# Shaping an antibody against an adhesion biosynthesis transcriptional regulator

The target is an adhesion biosynthesis transcriptional regulator from Pseudomonadaceae.

Target sequence: MADAPLLKPGEVDSEHFALLLSDTKTSGEKVIAALHDHLVGGLSAKEATDKYGVTPSQFYNRLKGINDKHAFVFNISKFYR

Starting antibody Fv, numbered sequentially along each chain: VH: QVQLQESGPGLVKPSETLSLTCTVSGFSVGDHWLHWVRQAPGKGLEWLGVIRKDGDTYYNTPFTSRLTISVDTSKNQFSLKLSSVTAADTAVYYCARSAYLALDHWGQGTLVTVSS VL: EIVLTQSPDFQSVTPKEKVTITCRASQSLLYNLHWYQQKPDQSPKLLIKHISESASGIPSRFSGSGSGTDFTLTINSLEAEDAATYYCQQSYSRIWTFGQGTKLEIK

Backbone model:
Amino acid sequence: MADAPLLKPGEVDSEHFALLLSDTKTSGEKVIAALHDHLVGGLSAKEATDKYGVTPSQFYNRLKGINDKHAFVFNISKFYR
Amino acid sequence: QVQLQESGPGLVKPSETLSLTCTVSGFSVGDHWLHWVRQAPGKGLEWLGVIRKDGDTYYNTPFTSRLTISVDTSKNQFSLKLSSVTAADTAVYYCARSAYLALDHWGQGTLVTVSS
Amino acid sequence: EIVLTQSPDFQSVTPKEKVTITCRASQSLLYNLHWYQQKPDQSPKLLIKHISESASGIPSRFSGSGSGTDFTLTINSLEAEDAATYYCQQSYSRIWTFGQGTKLEIK
């Protein structure tokens, strides 16, 4: 089975980001902002975490969850088209 | 000290290419995101586009077919080319840099007039 | 495209008064809303970044607030040197946009 490509930082559309976030459990406002600045805005992970004062652990744990959701949707989408 | 300075011709003929250079000091063009912004006489600010640290460019929608932003690290400069200009492209052109997604330093601006 | 609409377009004000300028976004923004000051015949200068964070060297009379789609720049005690045009700007999307500007003049 093929692995889905990871989301590329700075290349994620803001509506795409919002949809990936909408069916997951609530994250802190600052963690969400850091993830948005990274995935949509194009800041590095260090820049984004420094900007909002979030720990790398909080950031990467949530980023993994978003990437896992993306991979799931990517892999299952072929059965709907 | 961080400084940006625009240079280039102040007069460009219609249908030709507007070409500007921004010379920077106090930082390396390779380490920051670099932007062009313009302001038509008596009008507001219009963001034209950016070149990111990785070399990727993003242009405002009306300019996607006419605008090129590039960097020359050996000269610590970045440039703008806008093709097929008309009188509507007459403006003051600013170069700027961003940090944490805010435009924290700006050049002084250079007026470019498009006229026959 | 994210549209930023400022209000008012123009305001004539007396020194020492409190001035409020608003910026309304066409969609919700997180923290990526900034304010710039442009004095006559000068380049813009970053005033407030990330809604409420003052840029280096900016007088304390300037403050920013807001969330979602509604943002405010406040000048608590206007000085004559504050006569300028003020712009809000978003960097929430990959395509950045400015508000149309608010011009302040001294009475």

Every structure here is computed, and each mutation's effect is inferred from how a prediction model rates the interface, not measured.

## Heavy-chain loops and light-chain CDR3

What happens with heavy-chain Y100W + light-chain Y92N, when Y100 lies against target E47 and K51, and Y92 against target S14 and H36? The pair is predicted to be neutral, so the starting design remains the parent, the best so far and the basis for the next trial. W100 meets target D50 and K51 and adds a backbone hydrogen bond to K51, while N92 only grazes the target. A gain may be offsetting a loss.

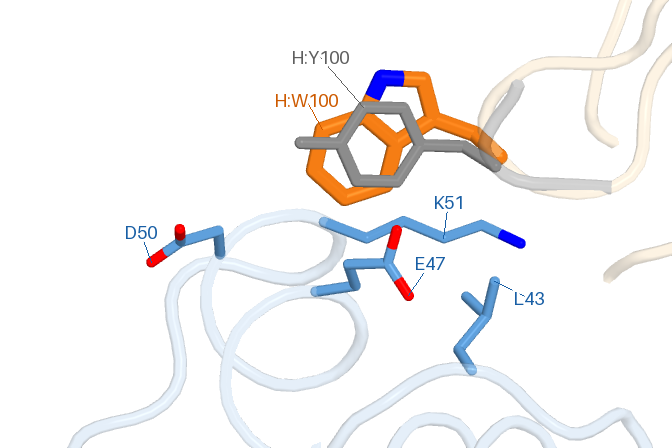
Heavy-chain Y100W, with the old side chain gray, the new one orange, and target E47, D50 and K51 blue. Here and below, any dashes link polar atoms that lie close in one sampled model; the description keeps to bonds found in a majority of the models.

How about heavy-chain R52T + Y100N + light-chain N32K? Besides Y100, this replaces hydrogen-bonding residues: R52 reaches the target's G10 backbone, and N32 its D37 and K51. The trio is predicted to impair binding severely, and no reliable complex emerges. Lysine near target K51 could be repelled, though any of the mutations may be responsible.

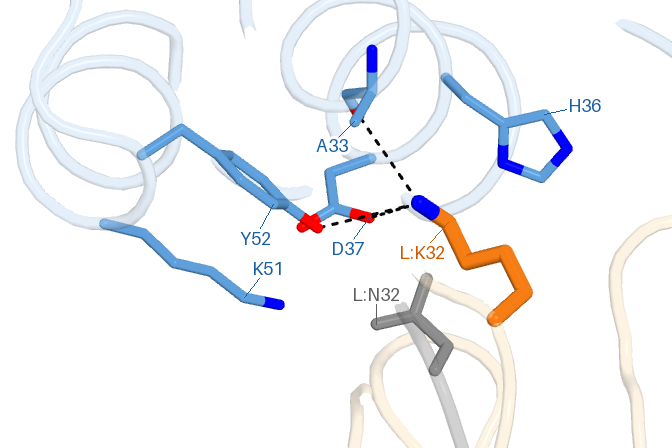
Light-chain N32K with target H36, D37 and K51.

What do heavy-chain R52K + light-chain Y92F + R94H do, given that R52 bonds to target G10, Y92 rests on S14 and H36, and R94 bonds to the E11 backbone? They are predicted to improve binding, and the variant becomes the parent. H94 hydrogen-bonds to the target backbone at G10, V12 and V40, and heavy-chain Y58 also reaches G10. K52 makes little contact and F92 keeps the ring's packing, so histidine's fit is the likeliest contributor, although it is not tested alone.

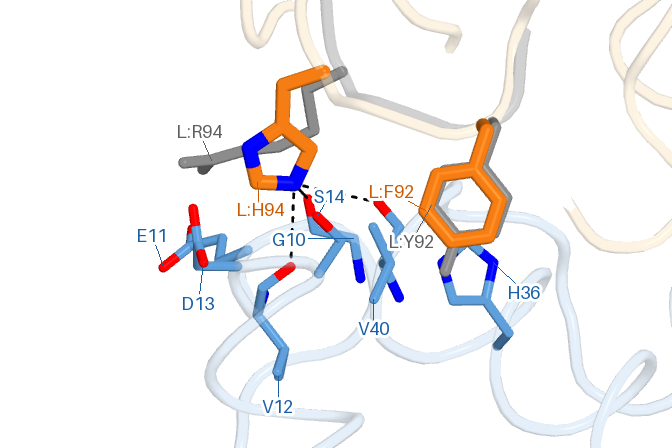
Light-chain Y92F + R94H with target G10, V12, S14, H36 and V40.

Heavy-chain W33 covers target G41 and G42, and Y100 still meets E47 and K51, so what follows from heavy-chain W33S + Y100W? This is predicted to diminish binding. W100 keeps those contacts and adds target L43, but S33 has no lasting partner. Glycines leave backbone exposed for a flat ring to cover, and serine is probably too short.

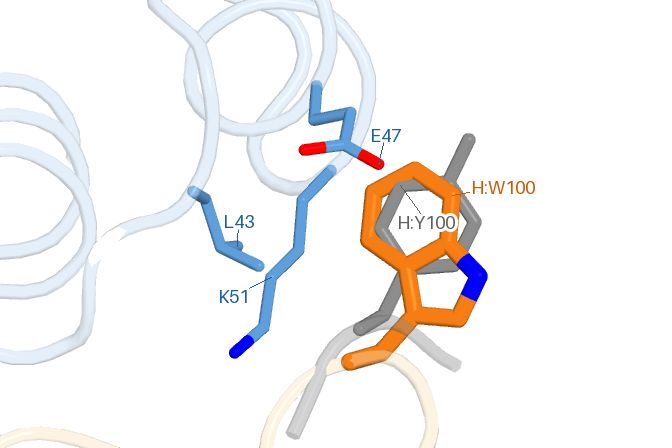
Heavy-chain Y100W with target L43, E47 and K51.

## Along the target's helices

Where does heavy-chain W33M + Y100R + light-chain Y31W lead? Alongside the heavy-chain rings just described, it changes Y31, which hydrogen-bonds to target E29 and nestles against K30, A33 and Y52. The combination is predicted to be deleterious. The antibody's placement is too uncertain for contacts to explain why.

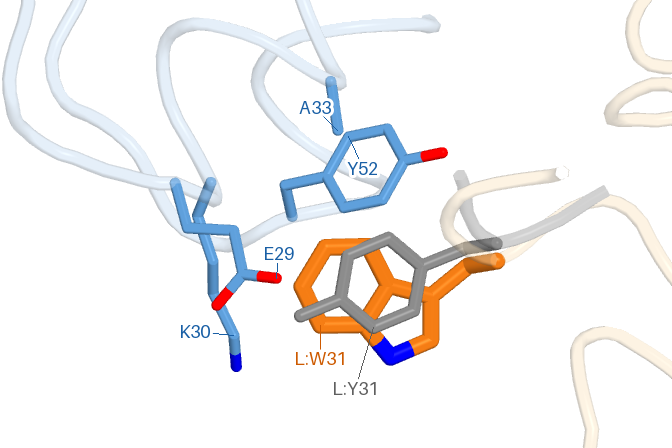
Light-chain Y31W with target E29, K30, A33 and Y52.

What of heavy-chain Y100E + light-chain N32G + H94A, where Y100 adjoins target E47, N32 bonds to D37 and K51, and H94 holds the target backbone? Predicted binding diminishes sharply, without a dependable structure. Glycine and alanine cannot make side-chain hydrogen bonds, and glutamate may be unwelcome beside E47.

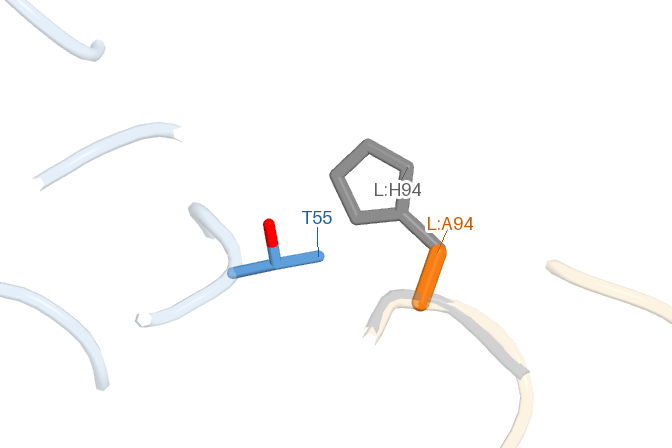
Light-chain H94A with target T55, the parent overlaid on the variant's pose.

Heavy-chain K53 forms a salt bridge with target E47, and light-chain Y31 touches target E29 and K30; how does heavy-chain K53E + light-chain Y31K fare? It is predicted to be strongly deleterious. No arrangement is convincing, plausibly because an attraction to E47 becomes a repulsion just as an aromatic surface disappears.

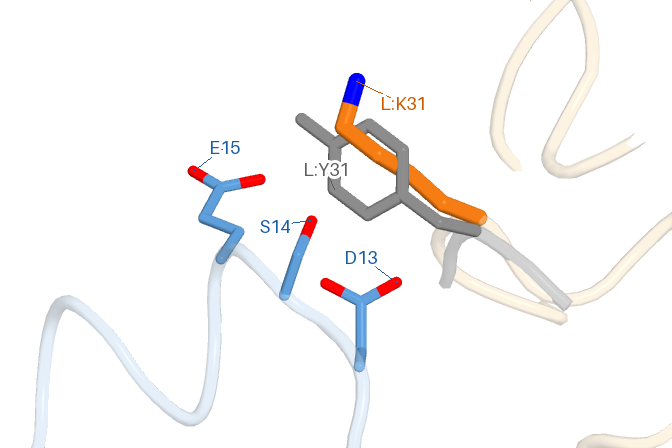
Light-chain Y31K with target D13, S14 and E15, the parent overlaid on the variant's pose.

What would you expect of heavy-chain L101N + light-chain F92Y, with L101 sitting against target D37, G41 and L43, and F92 against S14 and H36? The predicted effect is neutral, and the parent stays. N101 hydrogen-bonds to the target's G41 backbone, and Y92's backbone bonds to H36. However, packing at 101 shrinks and the heavy-chain K53 salt bridge goes, perhaps cancelling the gains.

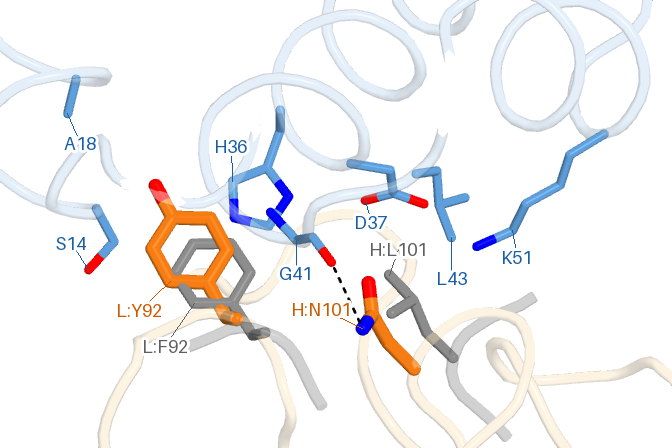
Heavy-chain L101N + light-chain F92Y with target S14, H36, D37, G41 and L43.

And light-chain N32Y + F92N, which alters the partner of target D37 and K51 along with the ring on S14 and H36? This is predicted to impair binding greatly, leaving the complex unresolved. Since N92 appears in an earlier neutral trial, suspicion falls on Y32, whose bulk may not suit this polar site.

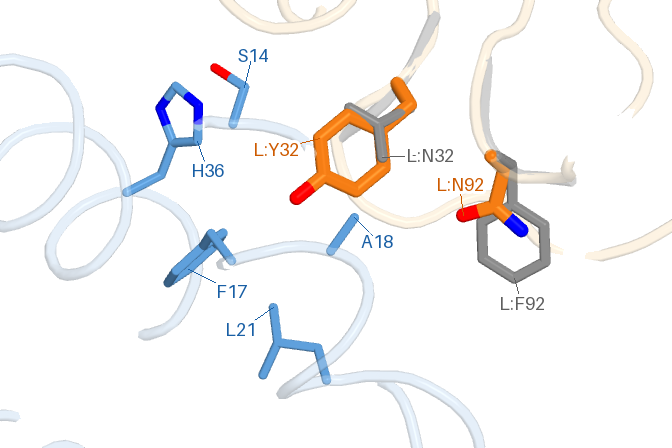
Light-chain N32Y + F92N with target S14, F17 and H36, the parent overlaid on the variant's pose.

Light-chain Q27 merely brushes target S14, whereas Y31 lies among E29, K30, A33 and Y52. What does light-chain Q27L + Y31R do? It is predicted to diminish binding. New contacts cannot be trusted, but losing the ring seems the likelier cause, as Q27 has little contact to lose.

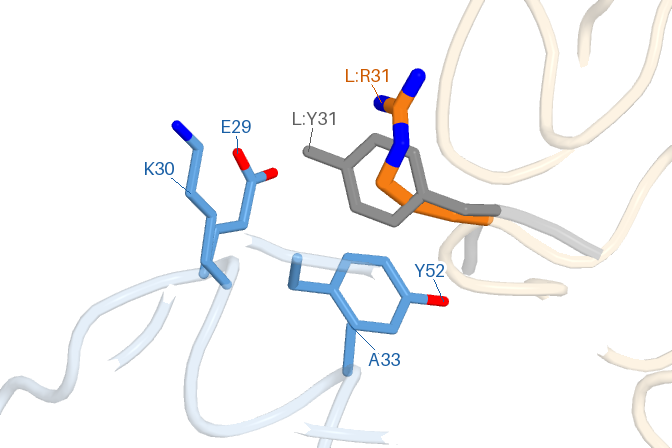
Light-chain Y31R with target E29, K30, A33 and Y52.

## The target's G41–G42 turn and its neighbours

With W33 over target G41 and G42, and K52 only skimming them and G10, what comes of heavy-chain W33H + K52R? The pair is predicted to boost binding and is carried forward. H33 keeps a ring on G42, while the restored arginine hydrogen-bonds to the target backbone at G10, V40 and G41. In the starting design it bonds only to G10, so a smaller neighbour may give it room to reach further.

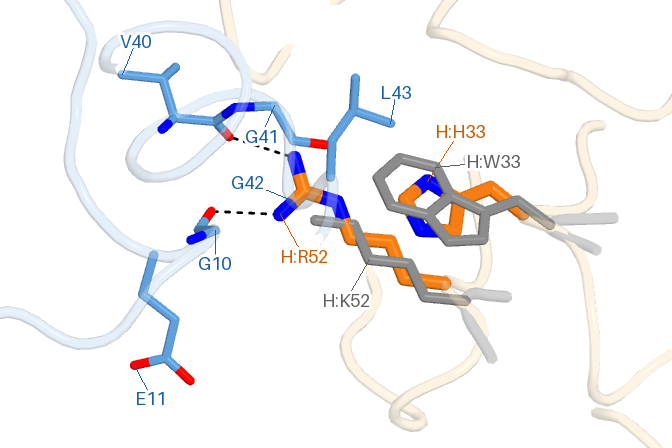
Heavy-chain W33H + K52R with target G10, V40, G41 and G42.

Heavy-chain A99 has no persistent target partner, while light-chain F92 lies on target S14 and H36. How does heavy-chain A99Y + light-chain F92Y compare? It is predicted to be neutral and is not kept. Y99 finds no partner either, Y92 repeats phenylalanine's contacts, and light-chain N32 loses its bond to target K51. The added atoms apparently have nothing to engage.

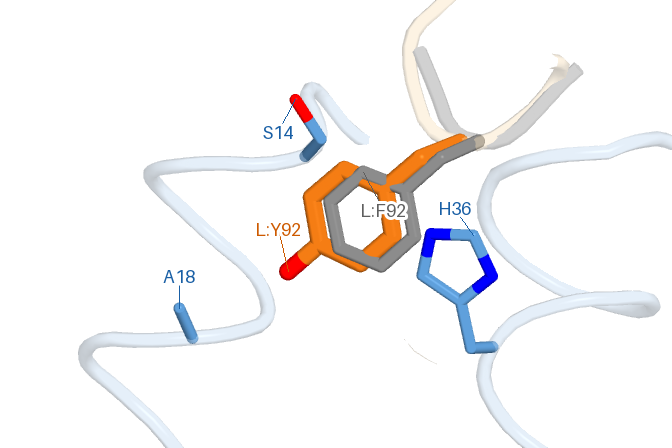
Light-chain F92Y with target S14, A18 and H36.

What if heavy-chain H33D + light-chain Y31F replaces both the ring on target G42 and the tyrosine bonded to target E29? A large drop in binding is predicted. The antibody docks differently, with F31 against target I32, A33 and H36, and D33 making no stable contact. The lost histidine ring, new charge or missing hydroxyl could each contribute.

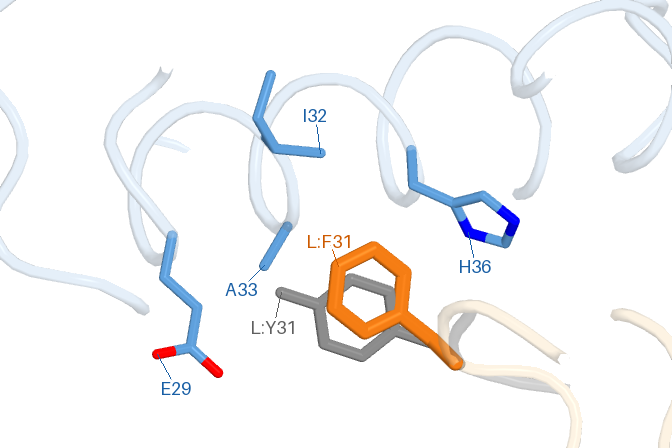
Light-chain Y31F with target E29, I32, A33 and H36, the parent overlaid on the variant's pose.

Y100 lies along target E47 and K51, and F92 along S14 and H36, so how does heavy-chain Y100L + light-chain F92Y turn out? It is predicted to be beneficial and becomes the parent. L100 retains the packing and backbone hydrogen bond with K51, Y92 makes the same contacts as F92, and light-chain N32 trades target K51 for H36. F92Y's earlier neutral pairings point tentatively to leucine, but the contacts do not clearly explain the gain.

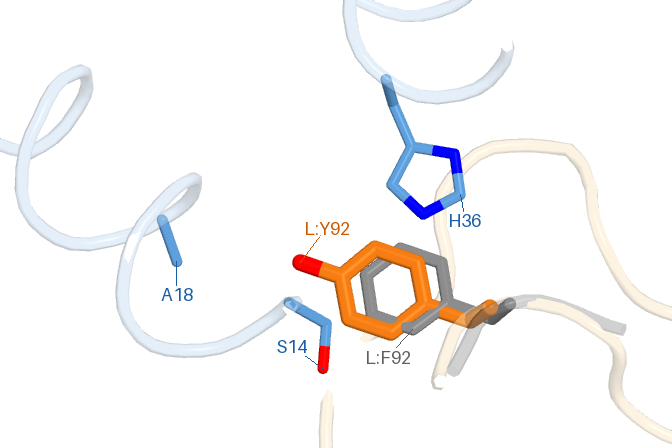
Light-chain F92Y beside target S14, A18 and H36.

What about heavy-chain L101V + light-chain H94P, when L101 touches target D37, G41 and L43, and H94 bonds to the backbone of G10, V12 and V40? These are predicted to be highly deleterious, with no well-defined complex. Proline cannot donate hydrogen bonds and may distort the loop, while valine may fall short of leucine's partners.

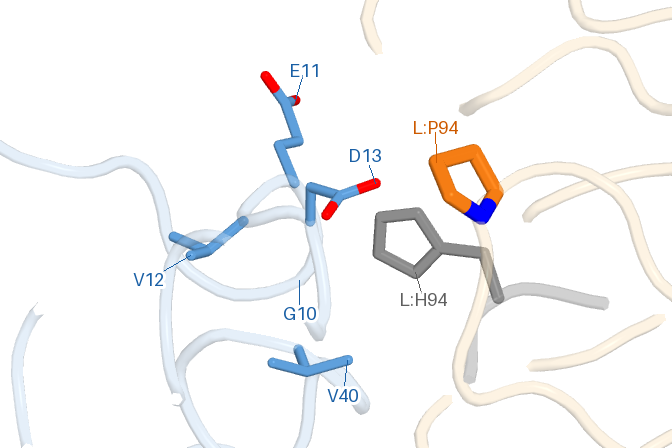
Light-chain H94P with target G10, E11, V12 and V40.

How does heavy-chain L101W + light-chain H50W behave, enlarging that same leucine and a histidine that lies against and hydrogen-bonds to target K51? It is predicted to impair binding severely. The antibody cannot be placed with confidence, possibly because the tryptophans crowd the interface.

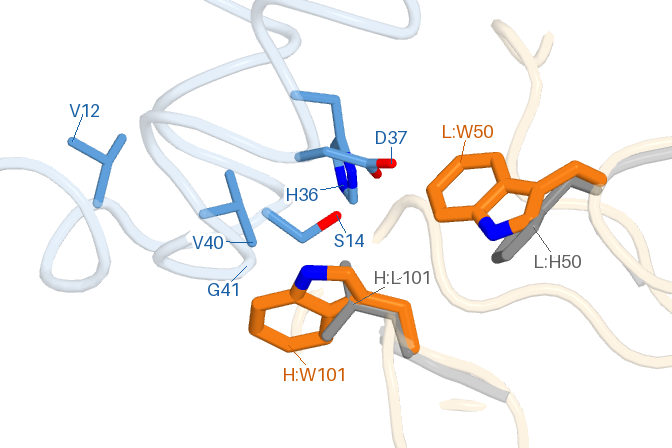
Heavy-chain L101W + light-chain H50W with target H36, D37, V40 and G41, the parent overlaid on the variant's pose.

## The whole interface

The best design overall carries heavy-chain W33H + Y100L + light-chain R94H, with heavy-chain R52 and light-chain Y92 back as they began. It is predicted to bind far better than the start, though confidence in its interface is moderate.

Final sequence: VH: QVQLQESGPGLVKPSETLSLTCTVSGFSVGDHHLHWVRQAPGKGLEWLGVIRKDGDTYYNTPFTSRLTISVDTSKNQFSLKLSSVTAADTAVYYCARSALLALDHWGQGTLVTVSS VL: EIVLTQSPDFQSVTPKEKVTITCRASQSLLYNLHWYQQKPDQSPKLLIKHISESASGIPSRFSGSGSGTDFTLTINSLEAEDAATYYCQQSYSHIWTFGQGTKLEIK

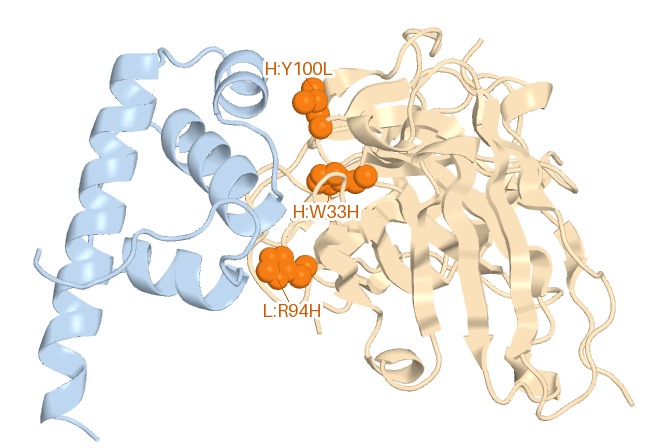
The final complex, with the target pale blue, the antibody pale orange and side chains that differ from the start as orange spheres.

What, then, does this target want? The predictions favor hydrogen bonds to its exposed backbone around G10, V12, V40 and G41, supplied by light-chain H94 and heavy-chain R52. Nearby, they favor a compact ring at heavy-chain 33 over target G42, and leucine at heavy-chain 101, where asparagine is tolerated in one pairing.

Along the helices, they favor light-chain Y31 against target A33 and Y52, a small polar light-chain N32 beside target D37, and tyrosine or phenylalanine at light-chain 92 on target S14 and H36. Heavy-chain L100 and light-chain H50 engage target K51, while heavy-chain K53 complements the charge of target E47.

The predictions disfavor variants that replace light-chain Y31 or N32, put alanine or proline at light-chain 94, or add tryptophan at light-chain 50. On the heavy chain, they disfavor removing the ring at 33, reversing the charge at 53, placing asparagine or a charge at 100, and valine or tryptophan at 101. Because every trial combines mutations, these warnings are firmer for the combinations than for any single position.